# Substitutions in a minibinder against a DUF3305 domain-containing protein

The target was a DUF3305 domain-containing protein from Elioraea.

Target sequence: MEERRIPVSVIVERRAASSPWIDHLWVPVAVLPARTVAKPWTVLHRNNGVTAYIAGQTEVELHSSDTLGYKANLETGRPMLWVVLRPCLEEPGMALHRVLADAAEAEALVSVGSEGVIEPVPMPGPVRELVEAFVAEHHRDRGFFKRTRDRADPEALGVRPRAGAAGHGRR

Starting binder sequence: SIEDYYQAVGLETDEEYIPTYIEIFRKIFGRPVNKVKPEDAEEDEDPVFVVWDEEKGILYFYIKKEQ

Co-folded model of the target and the binder:
């Protein structure tokens, strides 16, 4: 039951969309490994119908029970963080909810029909270092317990890489 | 007067990560990131200026306000 919290700030763009159902697309573009003193949704710049915001800050929560997912993410060669935005009534109509380090956790939110945006961004080096340290400290594969608990079930999707992602020099 | 034209955005960080943040902001904004205060900038550019406050451990980005 060990956990770690990594403070992060999130940059999001609002982009004009040509969809008849949506006036704008909300696109997370970066996670910064730092807290911000800026007010949530401070405009950073506008250009050609794109508004960039610092959406706010949150913490990436790491739990020792989920280290398999963090390890799998790190081993892809292009580790990602998943930014979760939710609709809200206050301007600009979206709120920063969470940033996740585990693809399976993000997939679970998609599977239950979570409203809003769930999008990956590259994991910045300082966050990667902290996630690597957490995995090294807490991930212990005893094999016996994991195999009993972690039965091979192709339907479970618990730790499911993206299609074609497993091809890089992983060993 | 400068505060009329620029929004300051601060990040609490360690000095060793400053180049990382400068690179991130440069890529996101597509604008030069300069280590000079806005009043010293060339008039034709719309750059992002960065100032490190070592005492507070805050990296400030000054970004031109848009109405």

All structures and changes in binding described here were predicted by computation, and none was checked by experiment.

1. Leu11Val + Glu12Gln + Phe29Tyr was predicted to bind worse than the starting design, which remained the parent sequence. In the parent, Leu11 on the binder's first strand lay against target Leu32 and Thr36, Glu12 paired its backbone with target Arg35, and Phe29 on the helix met target Leu44 and His45. The variant could not be placed reliably on the target, so the cause stayed unclear.

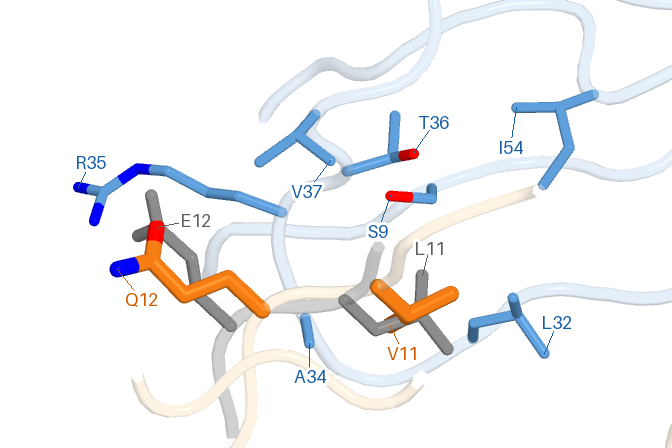
Leu11Val and Glu12Gln near target Leu32, Arg35 and Thr36, with old side chains in gray, new ones in orange and target residues in blue. Here and below, any dashes link polar atoms that lie close in one sampled model; the discussion ignores those that don't recur across predictions.

2. With Tyr21Ser + Phe29Gly, predicted binding was far weaker. Binder Tyr21 had rested on target Pro33 and Ala34 and hydrogen-bonded to the Pro33 backbone, while Phe29 had covered target Leu44 and His45. No dependable complex emerged. Removing both rings plausibly cost buried surface, and glycine may also have loosened the helix.

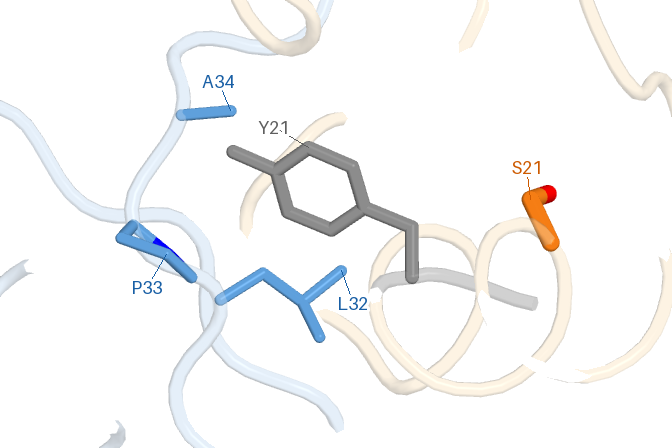
Tyr21Ser, overlaid on the parent's pose, beside target Leu32, Pro33 and Ala34.

3. Phe29Thr + Ile58Tyr left computed binding about the same, and the parent sequence was kept. Binder Thr29 lost target Leu44 but still touched His45 and formed a backbone hydrogen bond with it, perhaps in compensation. On the third strand, Tyr58 gave up a marginal contact with target Val37, and elsewhere binder Glu12 stopped leaning on target Arg35. A ring at position 29 appeared dispensable.

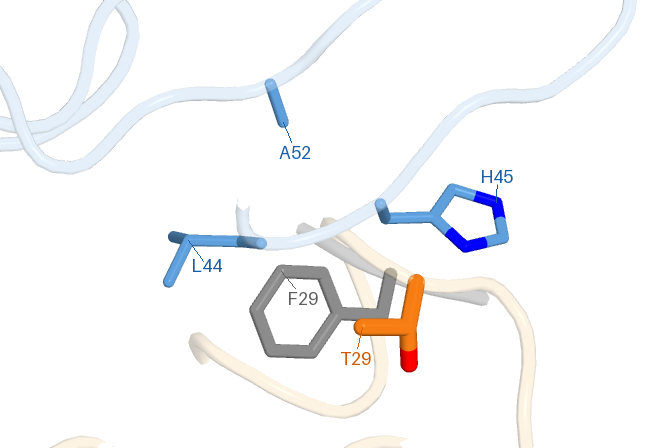
Phe29Thr with target Leu44, His45 and Ala52.

4. Computed binding went down with Gln7Leu + Glu66Trp. Binder Gln7, on the first strand, had touched target Thr42, and the loop residue Glu66 had lain against target Arg46. Both substitutions put hydrophobic side chains beside polar partners, a possible mismatch, but the modelled complex was too uncertain to show it.

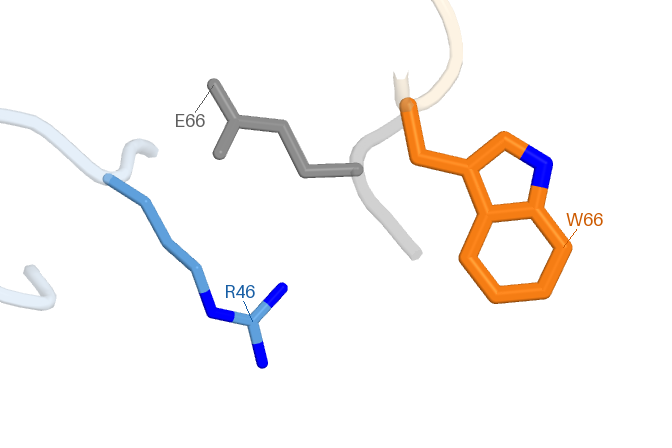
Glu66Trp next to target Arg46.

5. Val9Asp + Glu66Arg was predicted to bind worse. Val9 on the binder's first strand had made a hydrophobic contact with target Leu44, where a carboxylate would be costly to bury. Binder Arg66 would bring a like charge toward target Arg46. Both explanations were inferences from the parent, since the variant had no trustworthy placement.

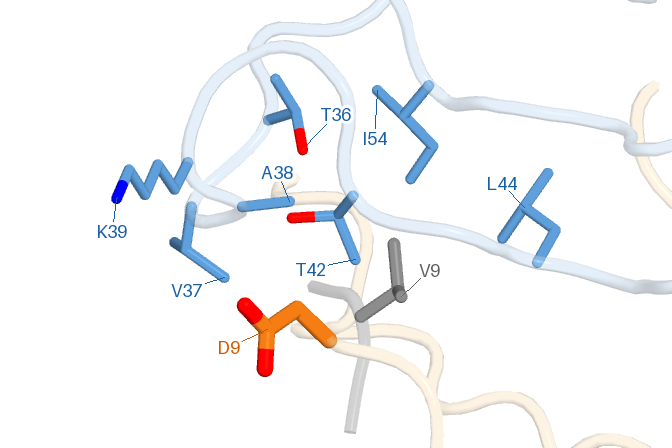
Val9Asp among target Val37, Thr42, Leu44 and Ile54.

6. For Gln7Leu + Tyr17Gln, predicted binding was weaker. Binder Gln7 had met target Thr42, and Tyr17 on the helix had rested against target Pro126. The new contacts could not be established. Gln7Leu was shared with variant 4, which cast suspicion on it, but it was never tested alone.

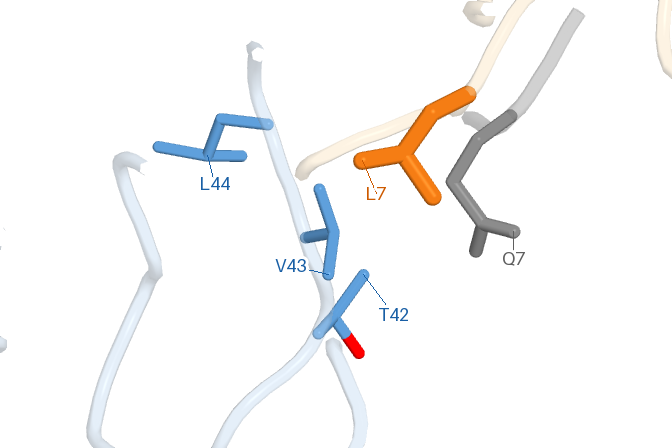
Gln7Leu alongside target Thr42, Val43 and Leu44.

7. Leu11Phe + Tyr17Glu + Phe29Leu was predicted to bind about as well as the parent sequence and was not retained. Binder Phe11 kept target Leu32 and Thr36 and also reached Ser9 and Ile54, while Leu29 preserved the contacts with target Leu44 and His45. However, binder Glu17 only grazed target Pro126, Tyr21 let go of target Pro33, and Glu12 no longer leaned on target Arg35. Gains and losses may have cancelled.

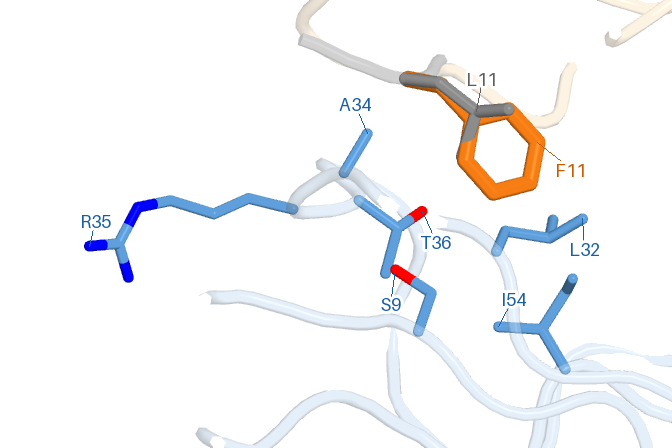
Leu11Phe surrounded by target Ser9, Leu32, Thr36 and Ile54.

8. With Tyr17Asp + Tyr21Thr + Arg26Ser, predicted binding was far stronger, and this variant became the parent sequence. All three positions lay on the binder helix. Asp17 stayed against target Pro126, and position 26 had no lasting target contact before or after. Thr21 only brushed target Leu32 and Pro33, losing the tyrosine's hydrogen bond, while binder Glu12 shifted its packing from target Arg35 to Val37. These contacts did not explain so large a gain. A smaller residue at 21 may have let the helix settle better, though no substitution was isolated.

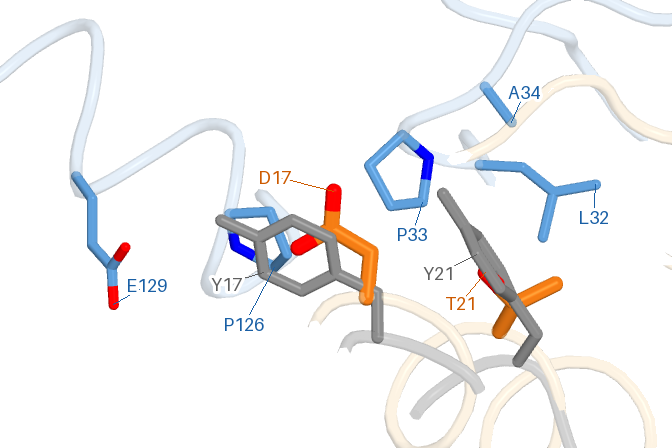
Tyr21Thr and Tyr17Asp near target Leu32, Pro33, Ala34 and Pro126.

9. Thr20Glu + Thr21Tyr + Phe29Leu sent computed binding sharply down. On the binder helix, Thr20 had sat against target Pro126, whereas Glu20 only skimmed it and Pro124. Binder Asp17 lost that Pro126 contact too, and Glu12 moved back from target Val37 to Arg35. Tyr21 regained its hydrogen bond to target Pro33, and Leu29 held target Leu44 and His45, adding a backbone hydrogen bond to the latter. Since Leu29 had appeared in the neutral variant 7, positions 20 and 21 were the likelier causes. Extra hydrogen bonds did not guarantee a better prediction.

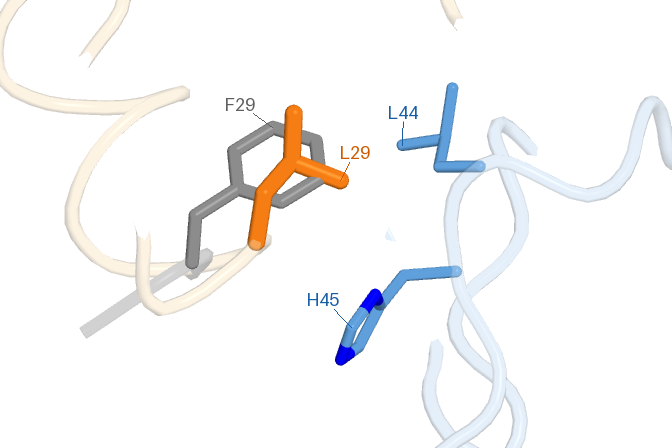
Phe29Leu beside target Leu44 and His45.

10. Predicted binding was weaker for Ile28Thr + Ile63Val. Binder Thr28, on the helix, still met target Ile11, and Val63, on the third strand, still met target Leu44. The partners were unchanged, so any explanation was tentative: a hydroxyl may have suited the nonpolar target Ile11 poorly, or valine may have covered target Leu44 less fully.

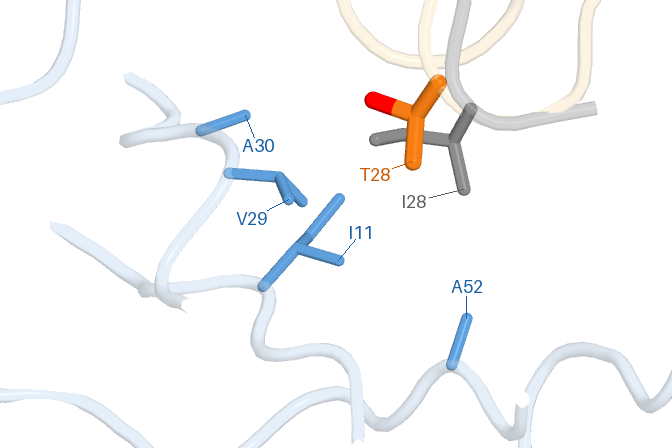
Ile28Thr with target Ile11, Val29, Ala30 and Ala52.

11. Ile28Val + Glu66Tyr made little difference to computed binding, so the parent sequence stood. Binder Val28 maintained the nonpolar contact with target Ile11. Tyr66 lay against target His45 and Arg46, whereas Glu66 had scarcely reached Arg46. The added loop contact brought no net benefit in this pairing.

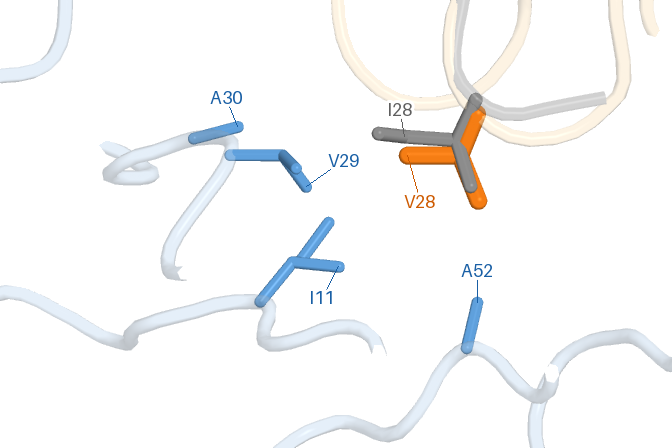
Ile28Val near target Ile11, Val29, Ala30 and Ala52.

12. Gln7Ile + Leu11Trp was predicted to bind worse. In this parent, binder Gln7 hydrogen-bonded to the backbone of target Val43, which an isoleucine side chain cannot do. Trp11 kept target Leu32 and Thr36, added Ala34 and Ile54, and hydrogen-bonded to Ser9, but binder Phe25 came away from target Ile11. The lost bond, or displacement by the bulky indole, may have outweighed the new contacts.

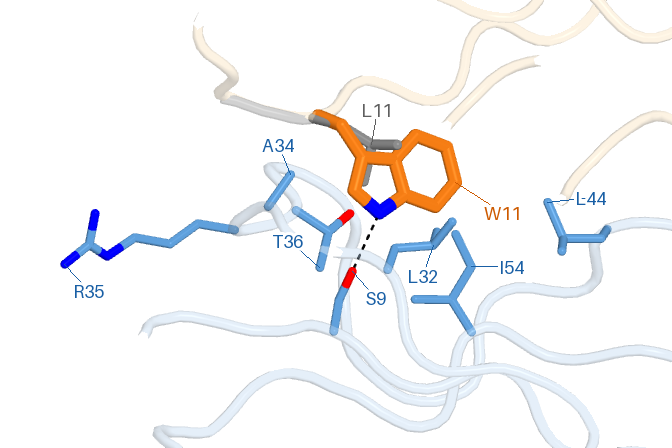
Leu11Trp among target Ser9, Leu32, Ala34, Thr36 and Ile54.

13. Computed binding fell with Gly10Leu + Leu11Gln. Binder Gly10 had made backbone hydrogen bonds with target Thr36 and Val37. Leu10 lost these and took over the contacts with target Leu32 and Thr36 formerly made by Leu11, while Gln11 paired with the backbone of target Arg35 and touched Val37. Binder Gln7 also lost its bond to target Val43. The strand appeared to have slipped by one residue into a less favorable register.

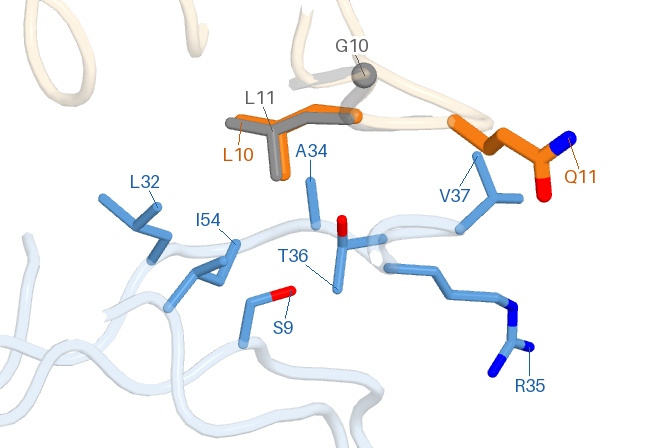
Gly10Leu and Leu11Gln along target Leu32, Arg35, Thr36 and Val37.

14. Ile24Met + Ile28Met + Arg31Gln gave weaker predicted binding. On the binder helix, Met24 kept target Leu32 and reached Pro124, and Met28 kept target Ile11. Loop position 31 stayed out of steady contact. Nearby, binder Phe25 lost target Ile11 and Phe29 lost target Leu44, suggesting that the longer methionines disturbed the fit of their neighbors.

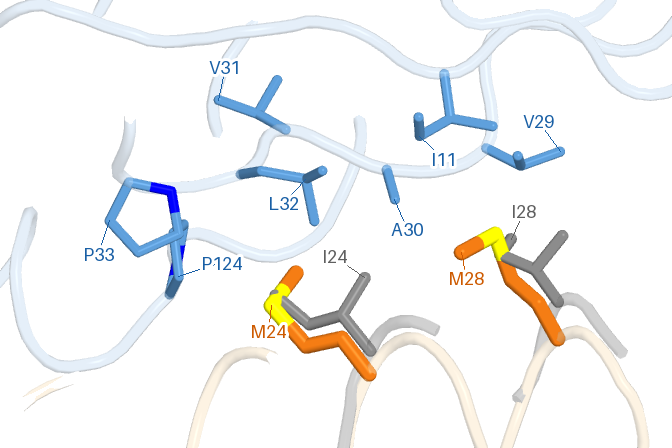
Ile24Met and Ile28Met with target Ile11, Leu32 and Pro124.

15. Thr20Lys + Glu66Lys was predicted to bind far worse. Binder Lys20 still touched target Pro126, and Lys66 lost only a faint contact with target Arg46, so the contacts hardly accounted for the size of the drop. A charge beside the nonpolar proline and repulsion from the arginine were both possible contributors.

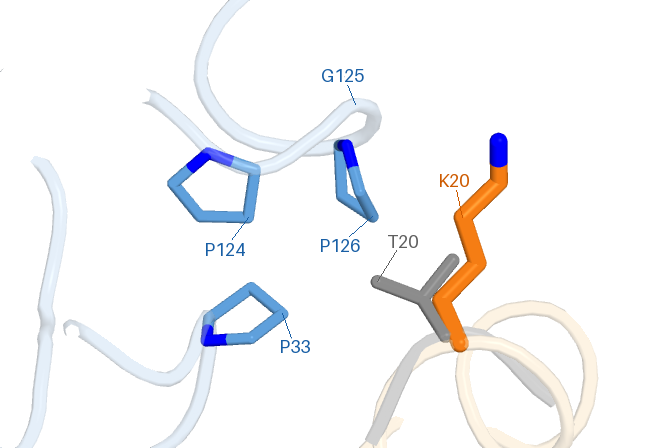
Thr20Lys beside target Pro33, Pro124, Gly125 and Pro126.

16. Computed binding went up with Asp14Lys + Asp17Tyr, and both substitutions entered the parent sequence. The restored binder Tyr17 spanned target Pro33 and Pro126, whereas aspartate had met only Pro126; aromatic rings often fit well against proline. Lys14 had no steady target contact, but its loop neighbor Thr13 now hydrogen-bonded to the backbone of target Pro33 and touched Ala34. Either substitution could have encouraged that adjustment.

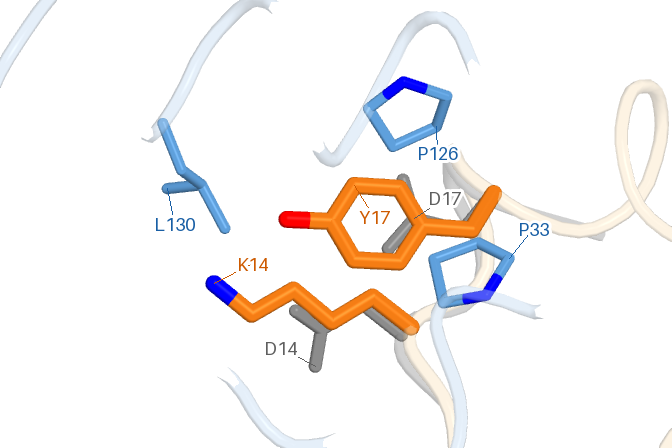
Asp17Tyr and Asp14Lys with target Pro33, Pro126 and Leu130.

17. Ile28Val + Phe61Leu was predicted to bind better and became the parent sequence. Binder Val28 stayed on target Ile11. On the third strand, Leu61 lightly touched target Leu44, where Phe61 had made no stable contact, and binder Leu11 gained target Ala34. Because Ile28Val had been part of the neutral variant 11, Phe61Leu was the likelier contributor, perhaps through repacking within the binder, although the backgrounds differed.

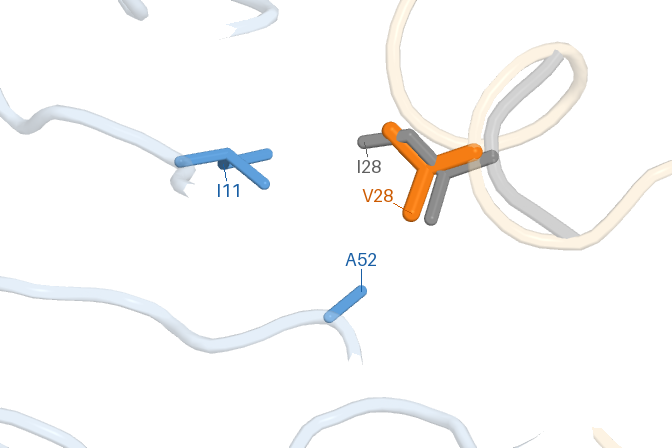
Ile28Val next to target Ile11 and Ala52.

18. With Thr13Val + Tyr17Asp, predicted binding was essentially unchanged, and the parent sequence was kept. Binder Val13 retained target Ala34 but lacked the hydrogen bond to Pro33, and Asp17 touched only target Pro126. Neither lost interaction seemed essential, which argued against crediting Tyr17 alone for variant 16.

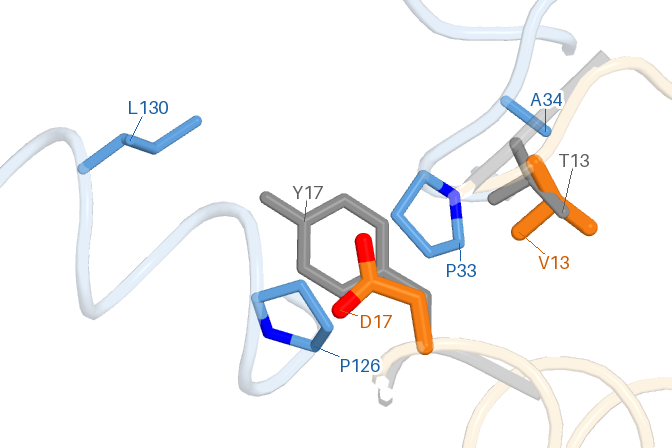
Tyr17Asp and Thr13Val near target Pro33, Ala34 and Pro126.

19. Thr20Trp + Leu61Val lowered computed binding. Binder Trp20 covered target Gly125 as well as Pro126, while Val61 no longer reached target Leu44. Binder Phe25 picked up that leucine, and Leu11 lost target Ala34. The large ring or the shortened strand residue may have shifted how the binder sat.

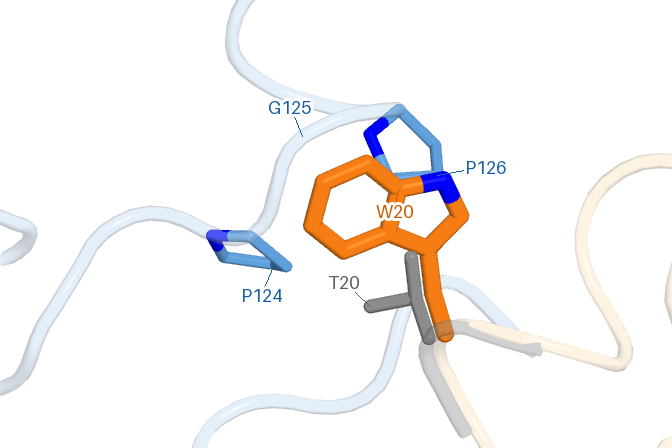
Thr20Trp beside target Pro124, Gly125 and Pro126.

The best design overall was variant 17, which had a confidently modelled interface and was predicted to bind far better than the start. It carried Asp14Lys + Tyr21Thr + Arg26Ser + Ile28Val + Phe61Leu, with position 17 back at its original tyrosine.

Final binder sequence: SIEDYYQAVGLETKEEYIPTTIEIFSKVFGRPVNKVKPEDAEEDEDPVFVVWDEEKGILYLYIKKEQ

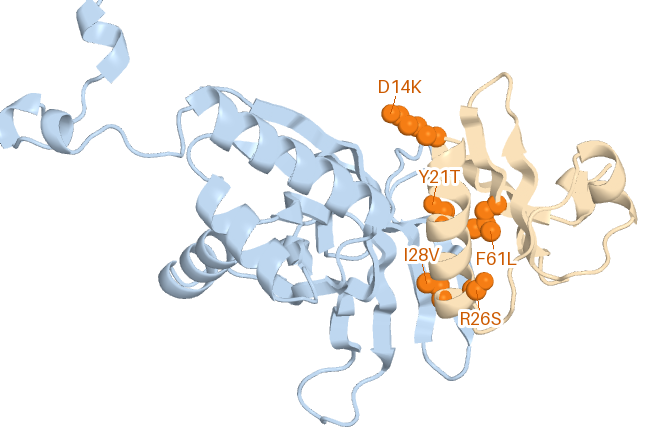
The final complex, with the target in pale blue, the binder in pale orange and side chains that differ from the start as orange spheres.

Against this target, the predictions favored a binder strand held in register by backbone hydrogen bonds, from Gly10 to target Thr36 and from Glu12 to target Arg35. Between them, binder Leu11 supplied a medium-sized hydrophobic side chain for target Leu32, Ala34 and Thr36. The helix and third strand extended this nonpolar surface: Ile24 and Phe25 met target Leu32, Phe25 and Val28 met target Ile11, and Phe29 and Ile63 met target Leu44. Binder position 29 also appeared to tolerate leucine or threonine.

Near target Pro33 and Pro126, the favored designs had compact threonines at binder positions 20 and 21, while 13 and 17 were more permissive. The choices to avoid, all inferred from combined substitutions, were charged or bulky residues at binder position 20, aspartate at 9, hydrophobic replacements for Gln7, methionines at 24 and 28, glycine at 29, and changes at 10 and 11 that shift the strand. Preserving the fit of strand and helix together seemed to matter more to predicted binding than adding contacts with larger side chains.